# Ranking antibody Fv variants against a stress-response A/B barrel protein

The target was a bacterial stress-response A/B barrel domain-containing protein.

Target sequence: MDKPLLRHVVLLKFKDESSPEDIQKVEEAFIALKDKISLIKDFEWGTNNSPEGLNKGLTHCFFVTFESEKDRDDYLPHPAHKEFVDLLLPHLDDVTVVDYWAK

Starting Fv, with heavy (HC) and light (LC) chains each numbered sequentially: VH: EVQLVQSGAEVKKPGESLKISCKGSGYSFRFFFIGWVRQMPGKGLEWMGIINMLNLGTRYSPSFQGQVTISADKSITTAYLQWSSLKASDTAMYYCARAEVFGSAITVKLWGQGTLVTVSS VL: DIVMTQTPLSSPVTLGQPASISCRSSQSLELVNDVSFLSWLQQRPGQPPRLLIYEASNRASGVPDRFSGSGAGTDFTLKISRVEAEDVGVYYCMQNLQHPLTFGGGTKVEIK

Folding the sequences together gives this model.
């Protein structure tokens, strides 16, 4: 009955020249993946408000949860995810991804 | 405009070294992968390998492992294919291709114009 | 490695008539959501390859609707409903499910 949770945490920085409207479209598209991809067990996100000067310029965190590595591995090539990546890349300045099993 | 521009044709002798280039332009190029494809005269296409333009990690097709080196200089958005000692059998057209990797899947979207390499005595 | 087998090797076609090209993979190219990771490429004489069809049946941007792809799993077909002079060239199927990418042997389409 103990279901392990695989966390896929995406931290993003958008290009300085990207408009708030462009950034909002990306935010909405990422959020919409939960409704398009049944493999996503849970989803949350927010903007980085860390005060310690350790954020490395990364302004957004998207926190995706899977039930298995297979579900994560199937999520990555999913057509909806690939479409989202095409929308994201013109606005992306930097990204860091952390995948881990919740303990 | 997203483009892949390859270096010009090369005529070489067996035993010589060679490094050919593929320069990308466009947005977020460092978040792409560059693949290399060989086409021997009158033959089909053969996947040689791929490089991650962000971390410079490479993967090679088994038949090309140890035969060529794939590298990149991300500061000028350029990938390279190089030989330490050319053979006549290396005579071919070499294409670079822009790829995106999604788990195991590799989507190829854009091809360079090709670089003809001729190796003969 | 996934082996791709393509037939015919040569397809001479009367201008304006259909052409059909078959591709078979040594294992299923399906992944999530029953999508098959099979692409069709066109290589006109003296030119680099050009993406025509991705995910078995989706036309790439700028590709005329006389090109259509079908099939799933291990068996795929590219059709040209009415061959035009500009369609002369070699057509390749390519699996992009996993590295290394592998190609069919090619089908030469030419006007007879």
């Amino acid at each position: 009955m103990d279901k392990p949770l695989l966390r896929h945490v995406v931290l993003l920085k958008f290009k300085d020249e990207s408009s708030p409207e462009d950034i909002q479209k990306v935010e909405e598209a990422f959020i919409a993946l939960k409704d398009k991809i049944s493999l996503i067990k849970d989803f949350e996100w927010g903007t980085n408000n860390s005060p310690e000067g350790l954020n490395k310029g990364l302004t957004h965190c998207f926190f995706v949860t899977f039930e298995s590595e297979k579900d994560r591995d199937d999520y990555l090539p999913h057509p909806a995810h690939k479409e989202f990546v095409d929308l994201l890349l013109p606005h992306l300045d930097d990204v860091t991804v952390v995948d881990y099993w919740a303990k | 405009e997203v483009q892949l521009v390859q270096s010009g044709a090369e005529v070489k002798k067996p035993g010589e070294s060679l490094k050919i280039s593929c320069k990308g332009s466009g947005y977020s190029f460092r978040f792409f992968f560059i693949g290399w494809v060989r086409q021997m005269p009158g033959k089909g296409l053969e996947w040689m390998g791929i490089i991650n333009m962000l971390n410079l990690g490479t993967r090679y097709s088994p038949s090309f492992q140890g035969q060529v080196t794939i590298s990149a200089d991300k500061s000028i958005t350029t990938a390279y294919l190089q030989w330490s000692s050319l053979k006549a059998s290396d005579t071919a057209m070499y294409y670079c291709a822009r790829a995106e990797v999604f788990g195991s899947a590799i989507t190829v979207k854009l091809w360079g114009q090709g670089t003809l390499v001729t190796v003969s005595s | 490695d996934i082996v791709m087998t393509q037939t015919p090797l040569s397809s001479p076609v009367t201008l304006g008539q259909p052409a059909s090209i078959s591709c078979r993979s040594s294992q299923s190219l399906e992944l999530v959501n029953d999508v098959s990771f099979l692409s069709w490429l066109q290589q006109r004489p003296g030119q680099p390859p050009r993406l025509l069809i991705y995910e078995a049946s989706n036309r790439a941007s700028g590709v005329p609707d006389r090109f259509s792809g079908s099939g799933a799993g291990t068996d795929f077909t590219l059709k040209i409903s009415r061959v035009e002079a500009e369609d002369v060239g070699v057509y390749y199927c390519m699996q992009n499910l996993q590295h290394p990418l592998t190609f069919g042997g090619g089908t030469k389409v030419e006007i007879k």

All structures and outcomes here were predicted by modelling, and none was tested at the bench.

## 1. HC G103D

HC G103D was predicted to destabilize the complex severely compared with the starting design, the first reference. HC Gly103, in CDR-H3, had only grazed target Leu76, and the variant could not be placed reliably. A plausible reading is that the loop had no room for a side chain here, or needed the backbone freedom of glycine.

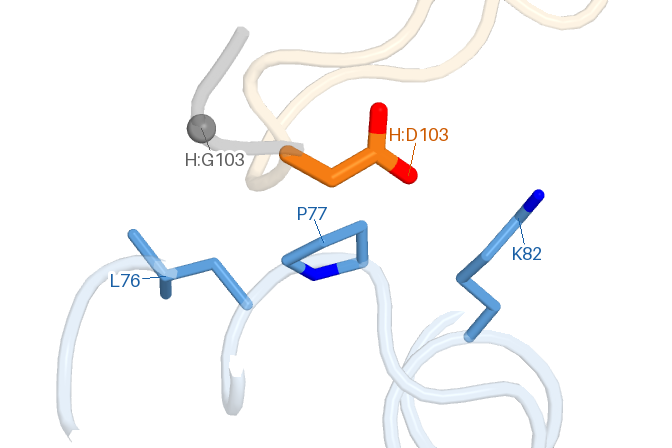
HC G103D laid onto the reference pose near target Leu76, Pro77 and Lys82, with the old residue gray, the new one orange and the target blue. The close-ups each come from a single predicted structure, whose polar contacts are dashed; some don't hold up in repeat predictions, and the text doesn't count them.

## 2. LC V32K

Predicted binding with LC V32K worsened. LC Val32, in CDR-L1, had rested against target Asp74 and His78. Lysine might seem a natural partner for the aspartate, but no dependable pose emerged, and its long charged side chain may have fitted poorly.

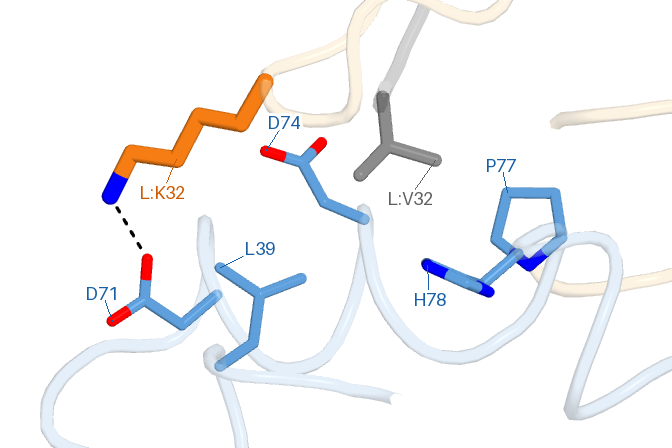
LC V32K with target Leu39, Asp71, Asp74, Pro77 and His78.

## 3. LC V35L

After LC V35L, computed affinity was about level with the reference. Both valine and leucine at this CDR-L1 position lay against target Pro79, so the extra carbon apparently added little. Valine stayed.

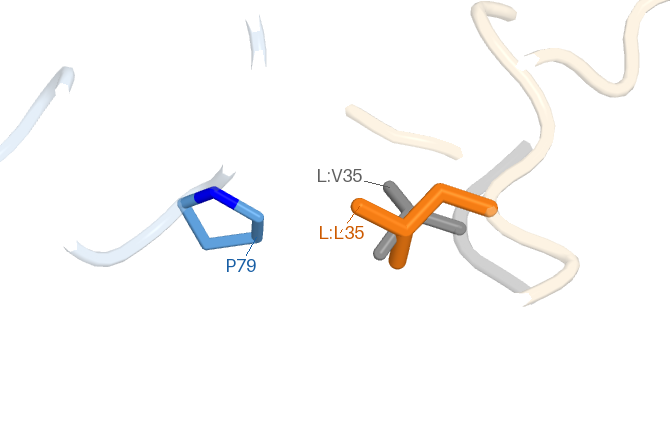
LC V35L beside target Pro79.

## 4. HC T107I

When HC T107I was introduced, modelled binding stayed about the same. HC Thr107, in CDR-H3, had hydrogen-bonded to target Lys82, whereas isoleucine only brushed it. That suggested the hydrogen bond was worth little, and the reference was unchanged.

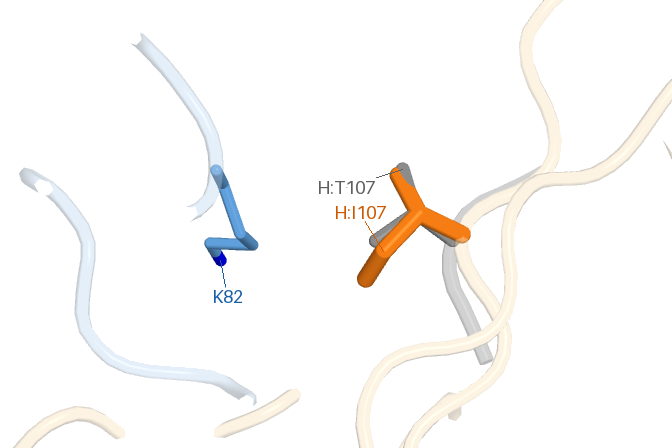
HC T107I beside target Lys82.

## 5. HC R30L

HC R30L left the Fv a weaker predicted binder. HC Arg30, in CDR-H1, had made a hydrogen bond to the backbone of target Asp93 and a salt bridge with target Asp94. The variant's pose was uncertain, but a leucine side chain can supply neither interaction, which probably explained the loss.

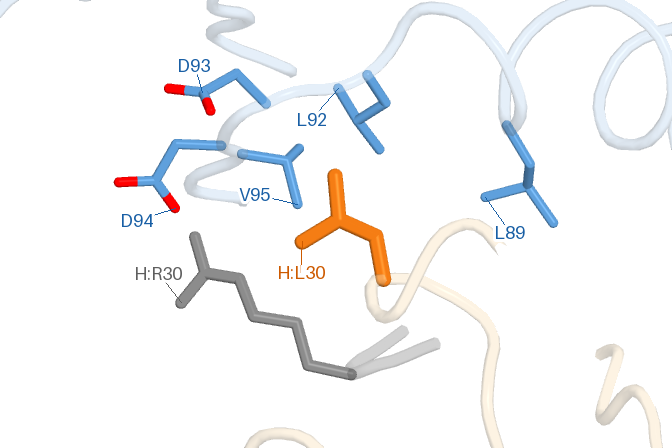
HC R30L laid onto the reference pose near target Leu92, Asp93 and Asp94.

## 6. HC S28W and LC N33S

The affinity prediction for HC S28W with LC N33S pointed down. HC Ser28, in CDR-H1, had hydrogen-bonded to the backbone of target Leu89, while LC Asn33, in CDR-L1, had skimmed target His78. Exchanging a small hydroxyl for a bulky indole could have been costly, but without a trustworthy pose or separate variants, neither replacement could be blamed.

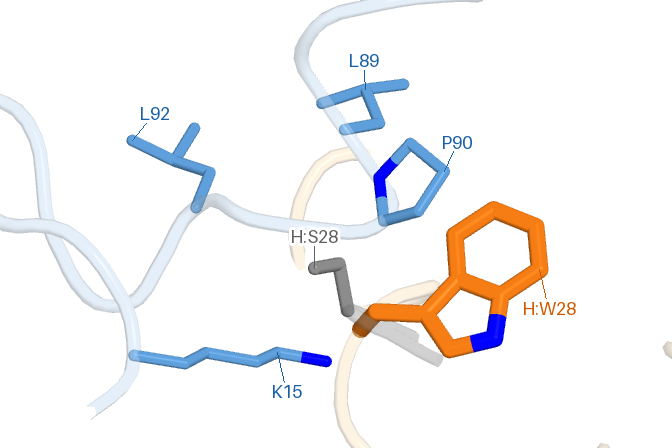
HC S28W with target Lys15, Leu89, Pro90 and Leu92.

## 7. LC F37R and LC E55Y

Together, LC F37R and LC E55Y strongly destabilized the modelled complex. LC Phe37, in CDR-L1, had packed against target Pro77, and LC Glu55, in CDR-L2, had formed a salt bridge with target Lys82. No clear pose resulted. The pair removed both of those partners and added positive charge near a target lysine, and any of these changes could have contributed.

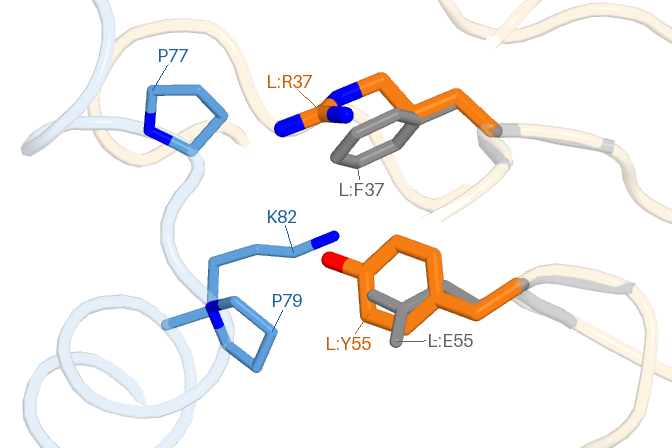
LC F37R and LC E55Y laid onto the reference pose near target Pro77, Pro79 and Lys82.

## 8. HC A105V

Predicted binding with HC A105V improved. HC Ala105, in CDR-H3, had scarcely reached target Pro77, while valine packed against it. The two added methyl groups probably filled a small gap beside the nonpolar proline ring. This variant became the reference.

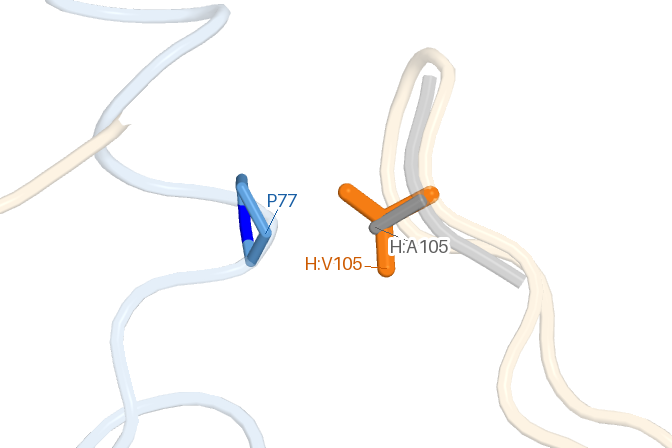
HC A105V beside target Pro77.

## 9. LC V32S

After LC V32S, expected affinity roughly matched the new reference. There, LC Val32 leaned on target Asp74, whereas serine made no lasting contact with the target. The valine's packing therefore seemed dispensable, and the earlier lysine penalty more likely came from added length or charge. Serine was not carried forward.

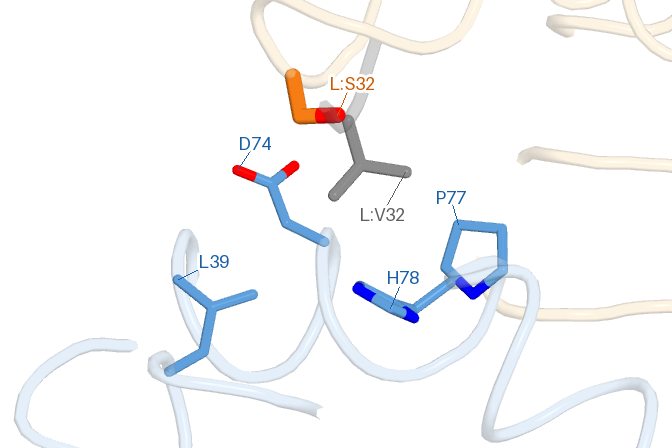
LC V32S with target Leu39, Asp74, Pro77 and His78.

## 10. HC R30M

Once HC R30M was introduced, computed binding weakened. In this reference, HC Arg30 hydrogen-bonded to the backbone of target Asp93, while methionine merely lay against that residue. Packing was also lost between HC Phe32 and target Leu89, and between LC Val35 and target Pro79. As with leucine, a hydrophobic chain appeared to be a poor substitute for arginine's polar head.

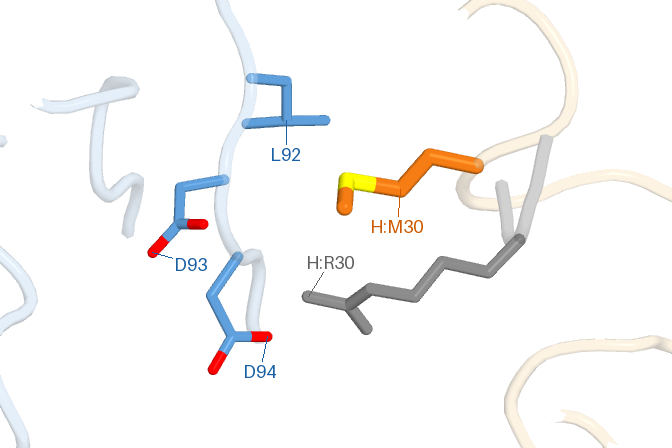
HC R30M with target Leu92, Asp93 and Asp94.

## 11. LC F37W

LC F37W made the Fv a weaker binder in the prediction. Tryptophan kept the phenylalanine's contact with target Pro77 and also reached target Lys82, but the hydrogen bond from HC Thr107 to that lysine disappeared. Since losing that bond had cost little in variant 4, crowding by the larger ring was perhaps the better explanation.

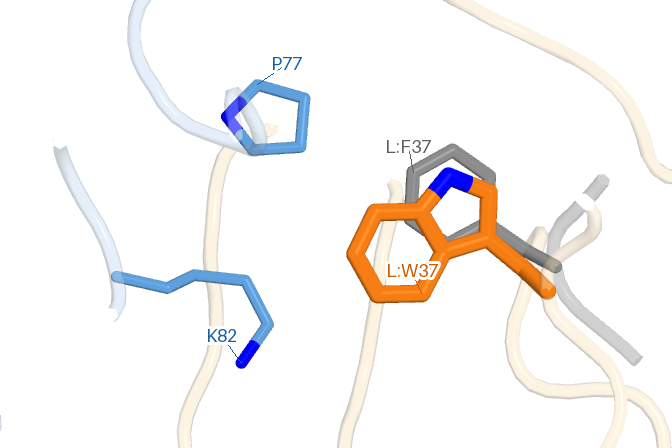
LC F37W with target Pro77 and Lys82.

## 12. LC F37S

For LC F37S, the affinity prediction fell sharply. The variant had no reliable pose, and serine was presumably too small and polar to cover target Pro77 as the phenyl ring had. Aromatic rings often stack well on proline, and phenylalanine seemed to be the size that suited this spot.

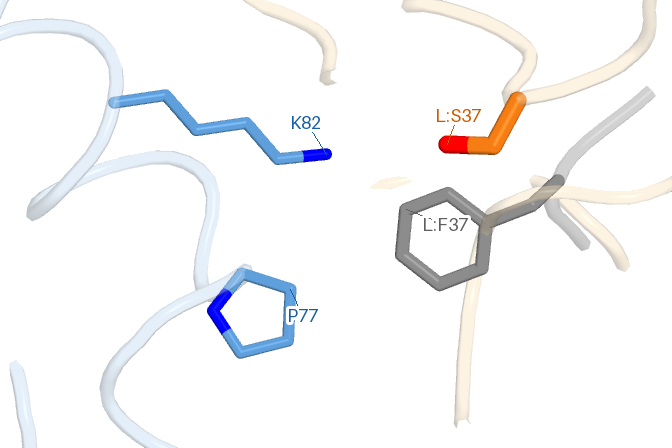
LC F37S with target Pro77 and Lys82.

## 13. HC E100Q and LC L31K

HC E100Q with LC L31K was predicted to stabilize the complex greatly. HC Glu100, in CDR-H3, had sat close to the like charge of target Asp86, while neutral glutamine lightly touched target Val85, Asp86 and Leu89. In CDR-L1, LC Leu31 had made only glancing contact with target Asp74 and Pro77, whereas lysine formed a salt bridge with the former and packed against the latter. HC Arg30 also regained its salt bridge with target Asp94.

Relieved repulsion and new charge pairing could both have helped, but this variant did not separate them. Both replacements entered the reference.

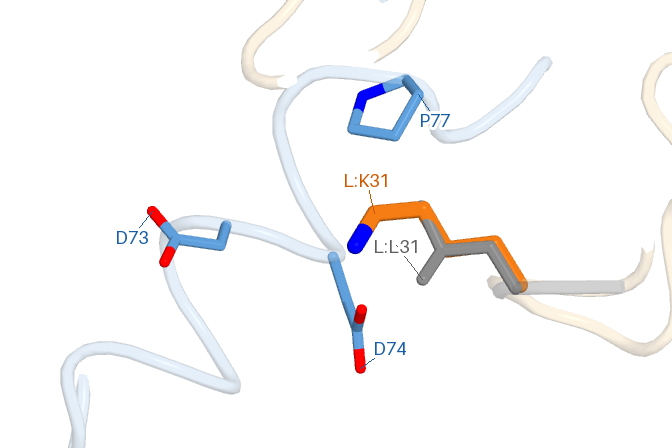
LC L31K with target Asp73, Asp74 and Pro77.

## 14. HC G103Y and LC F37D

Modelled binding with HC G103Y and LC F37D worsened drastically. HC Gly103 had just reached target Leu76, LC Phe37 had covered target Pro77, and the new complex could not be positioned with confidence. Each position had already responded badly to a single replacement, so the lost glycine, the lost ring or both may have been responsible.

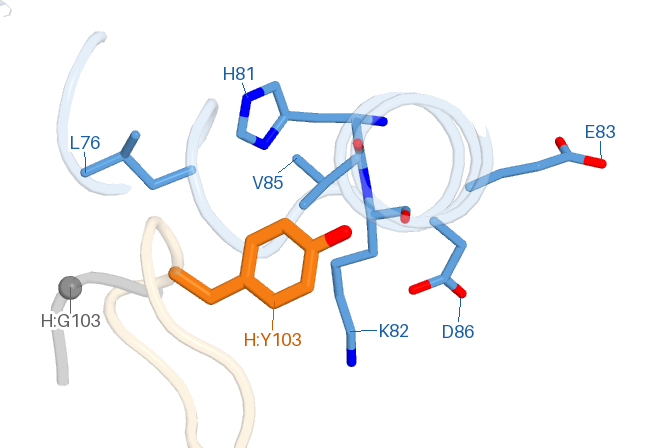
HC G103Y laid onto the reference pose near target Leu76, His81, Lys82 and Val85.

## 15. HC T107D

After HC T107D, the Fv showed a predicted gain in affinity over the reference. The threonine's hydrogen bond to target Lys82 became a salt bridge. Elsewhere, LC Lys31 gained packing against target Asp74, and HC Phe102 lost its packing against target His81. Because isoleucine had made little difference here, the negative charge was the likely benefit. This variant became the reference.

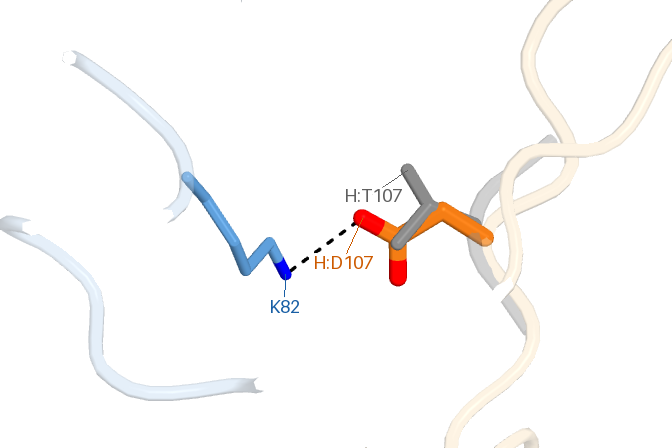
HC T107D beside target Lys82.

## 16. LC K31A and LC N33E

With LC K31A and LC N33E introduced, expected binding stayed about the same. Alanine gave up the lysine's salt bridge with target Asp74 and its packing against target Asp74 and Pro77. Meanwhile, LC Glu33 hydrogen-bonded to and rested against target His78, which asparagine had only brushed. A loss and a gain may have cancelled, or both may have been small. Neither replacement was kept.

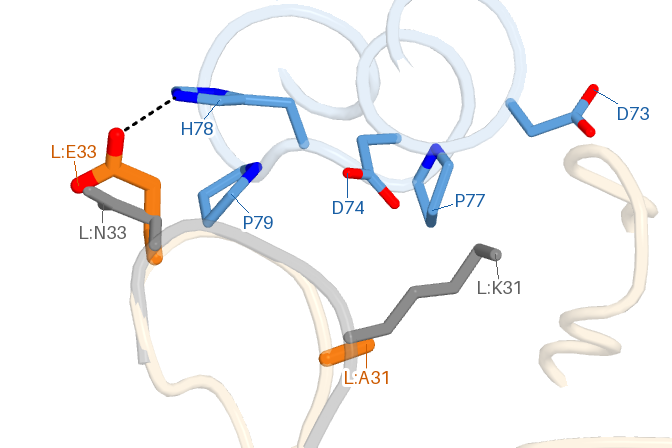
LC K31A and LC N33E with target Asp74, Pro77, His78 and Pro79.

## 17. HC V105L

HC V105L left the Fv a much weaker predicted binder. HC Val105 had sat against target Pro77, and the leucine variant gave no convincing pose. The space seemed tightly limited, with alanine underfilling it and leucine too long or differently branched to fit.

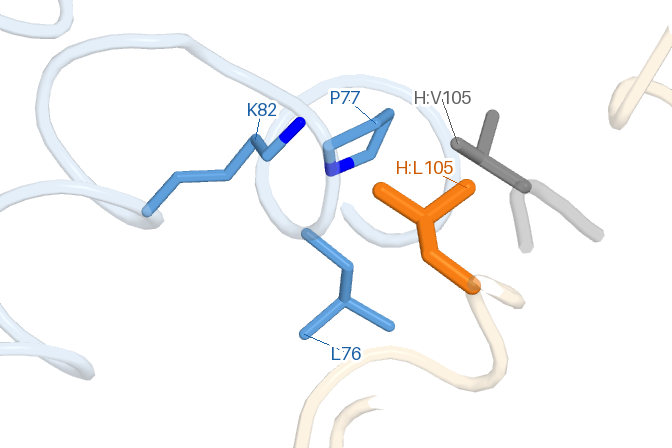
HC V105L with target Leu76, Pro77 and Lys82.

## The final design and what the predictions favored

Variant 15 was the best overall and ranked far above the start in predicted binding. It carried HC E100Q, HC A105V, HC T107D and LC L31K.

Final sequence: VH: EVQLVQSGAEVKKPGESLKISCKGSGYSFRFFFIGWVRQMPGKGLEWMGIINMLNLGTRYSPSFQGQVTISADKSITTAYLQWSSLKASDTAMYYCARAQVFGSVIDVKLWGQGTLVTVSS VL: DIVMTQTPLSSPVTLGQPASISCRSSQSLEKVNDVSFLSWLQQRPGQPPRLLIYEASNRASGVPDRFSGSGAGTDFTLKISRVEAEDVGVYYCMQNLQHPLTFGGGTKVEIK

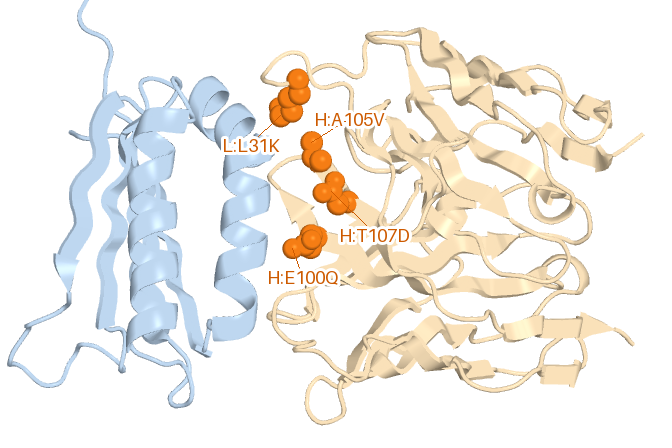
The whole final complex, with the target pale blue, the binder pale orange and side chains that differ from the start as orange spheres.

The predictions favored closely sized nonpolar side chains around target Pro77, namely valine at HC 105 and phenylalanine at LC 37, with glycine retained at HC 103. In the confidently modelled final interface, HC Phe102 also lay across target Leu76, Pro77, Lys82 and Val85, while HC Phe31 and Phe32 met target Leu89. Those three rings were never varied, so their importance was inferred from contacts alone.

Around that packing, the predictions favored complementary charge: HC Arg30 at target Asp93 and Asp94, and HC Asp107 with LC Glu55 at target Lys82, although the glutamate was never replaced alone. Neutral HC Gln100 near target Asp86 and positive LC Lys31 at target Asp74 were favored as a pair.

LC 32 tolerated serine and LC 35 tolerated leucine. The choices to avoid, by these predictions, were hydrophobic replacements for HC Arg30, added side chains at HC 103, leucine at HC 105, lysine at LC 32, and either a larger ring or a small polar residue at LC 37.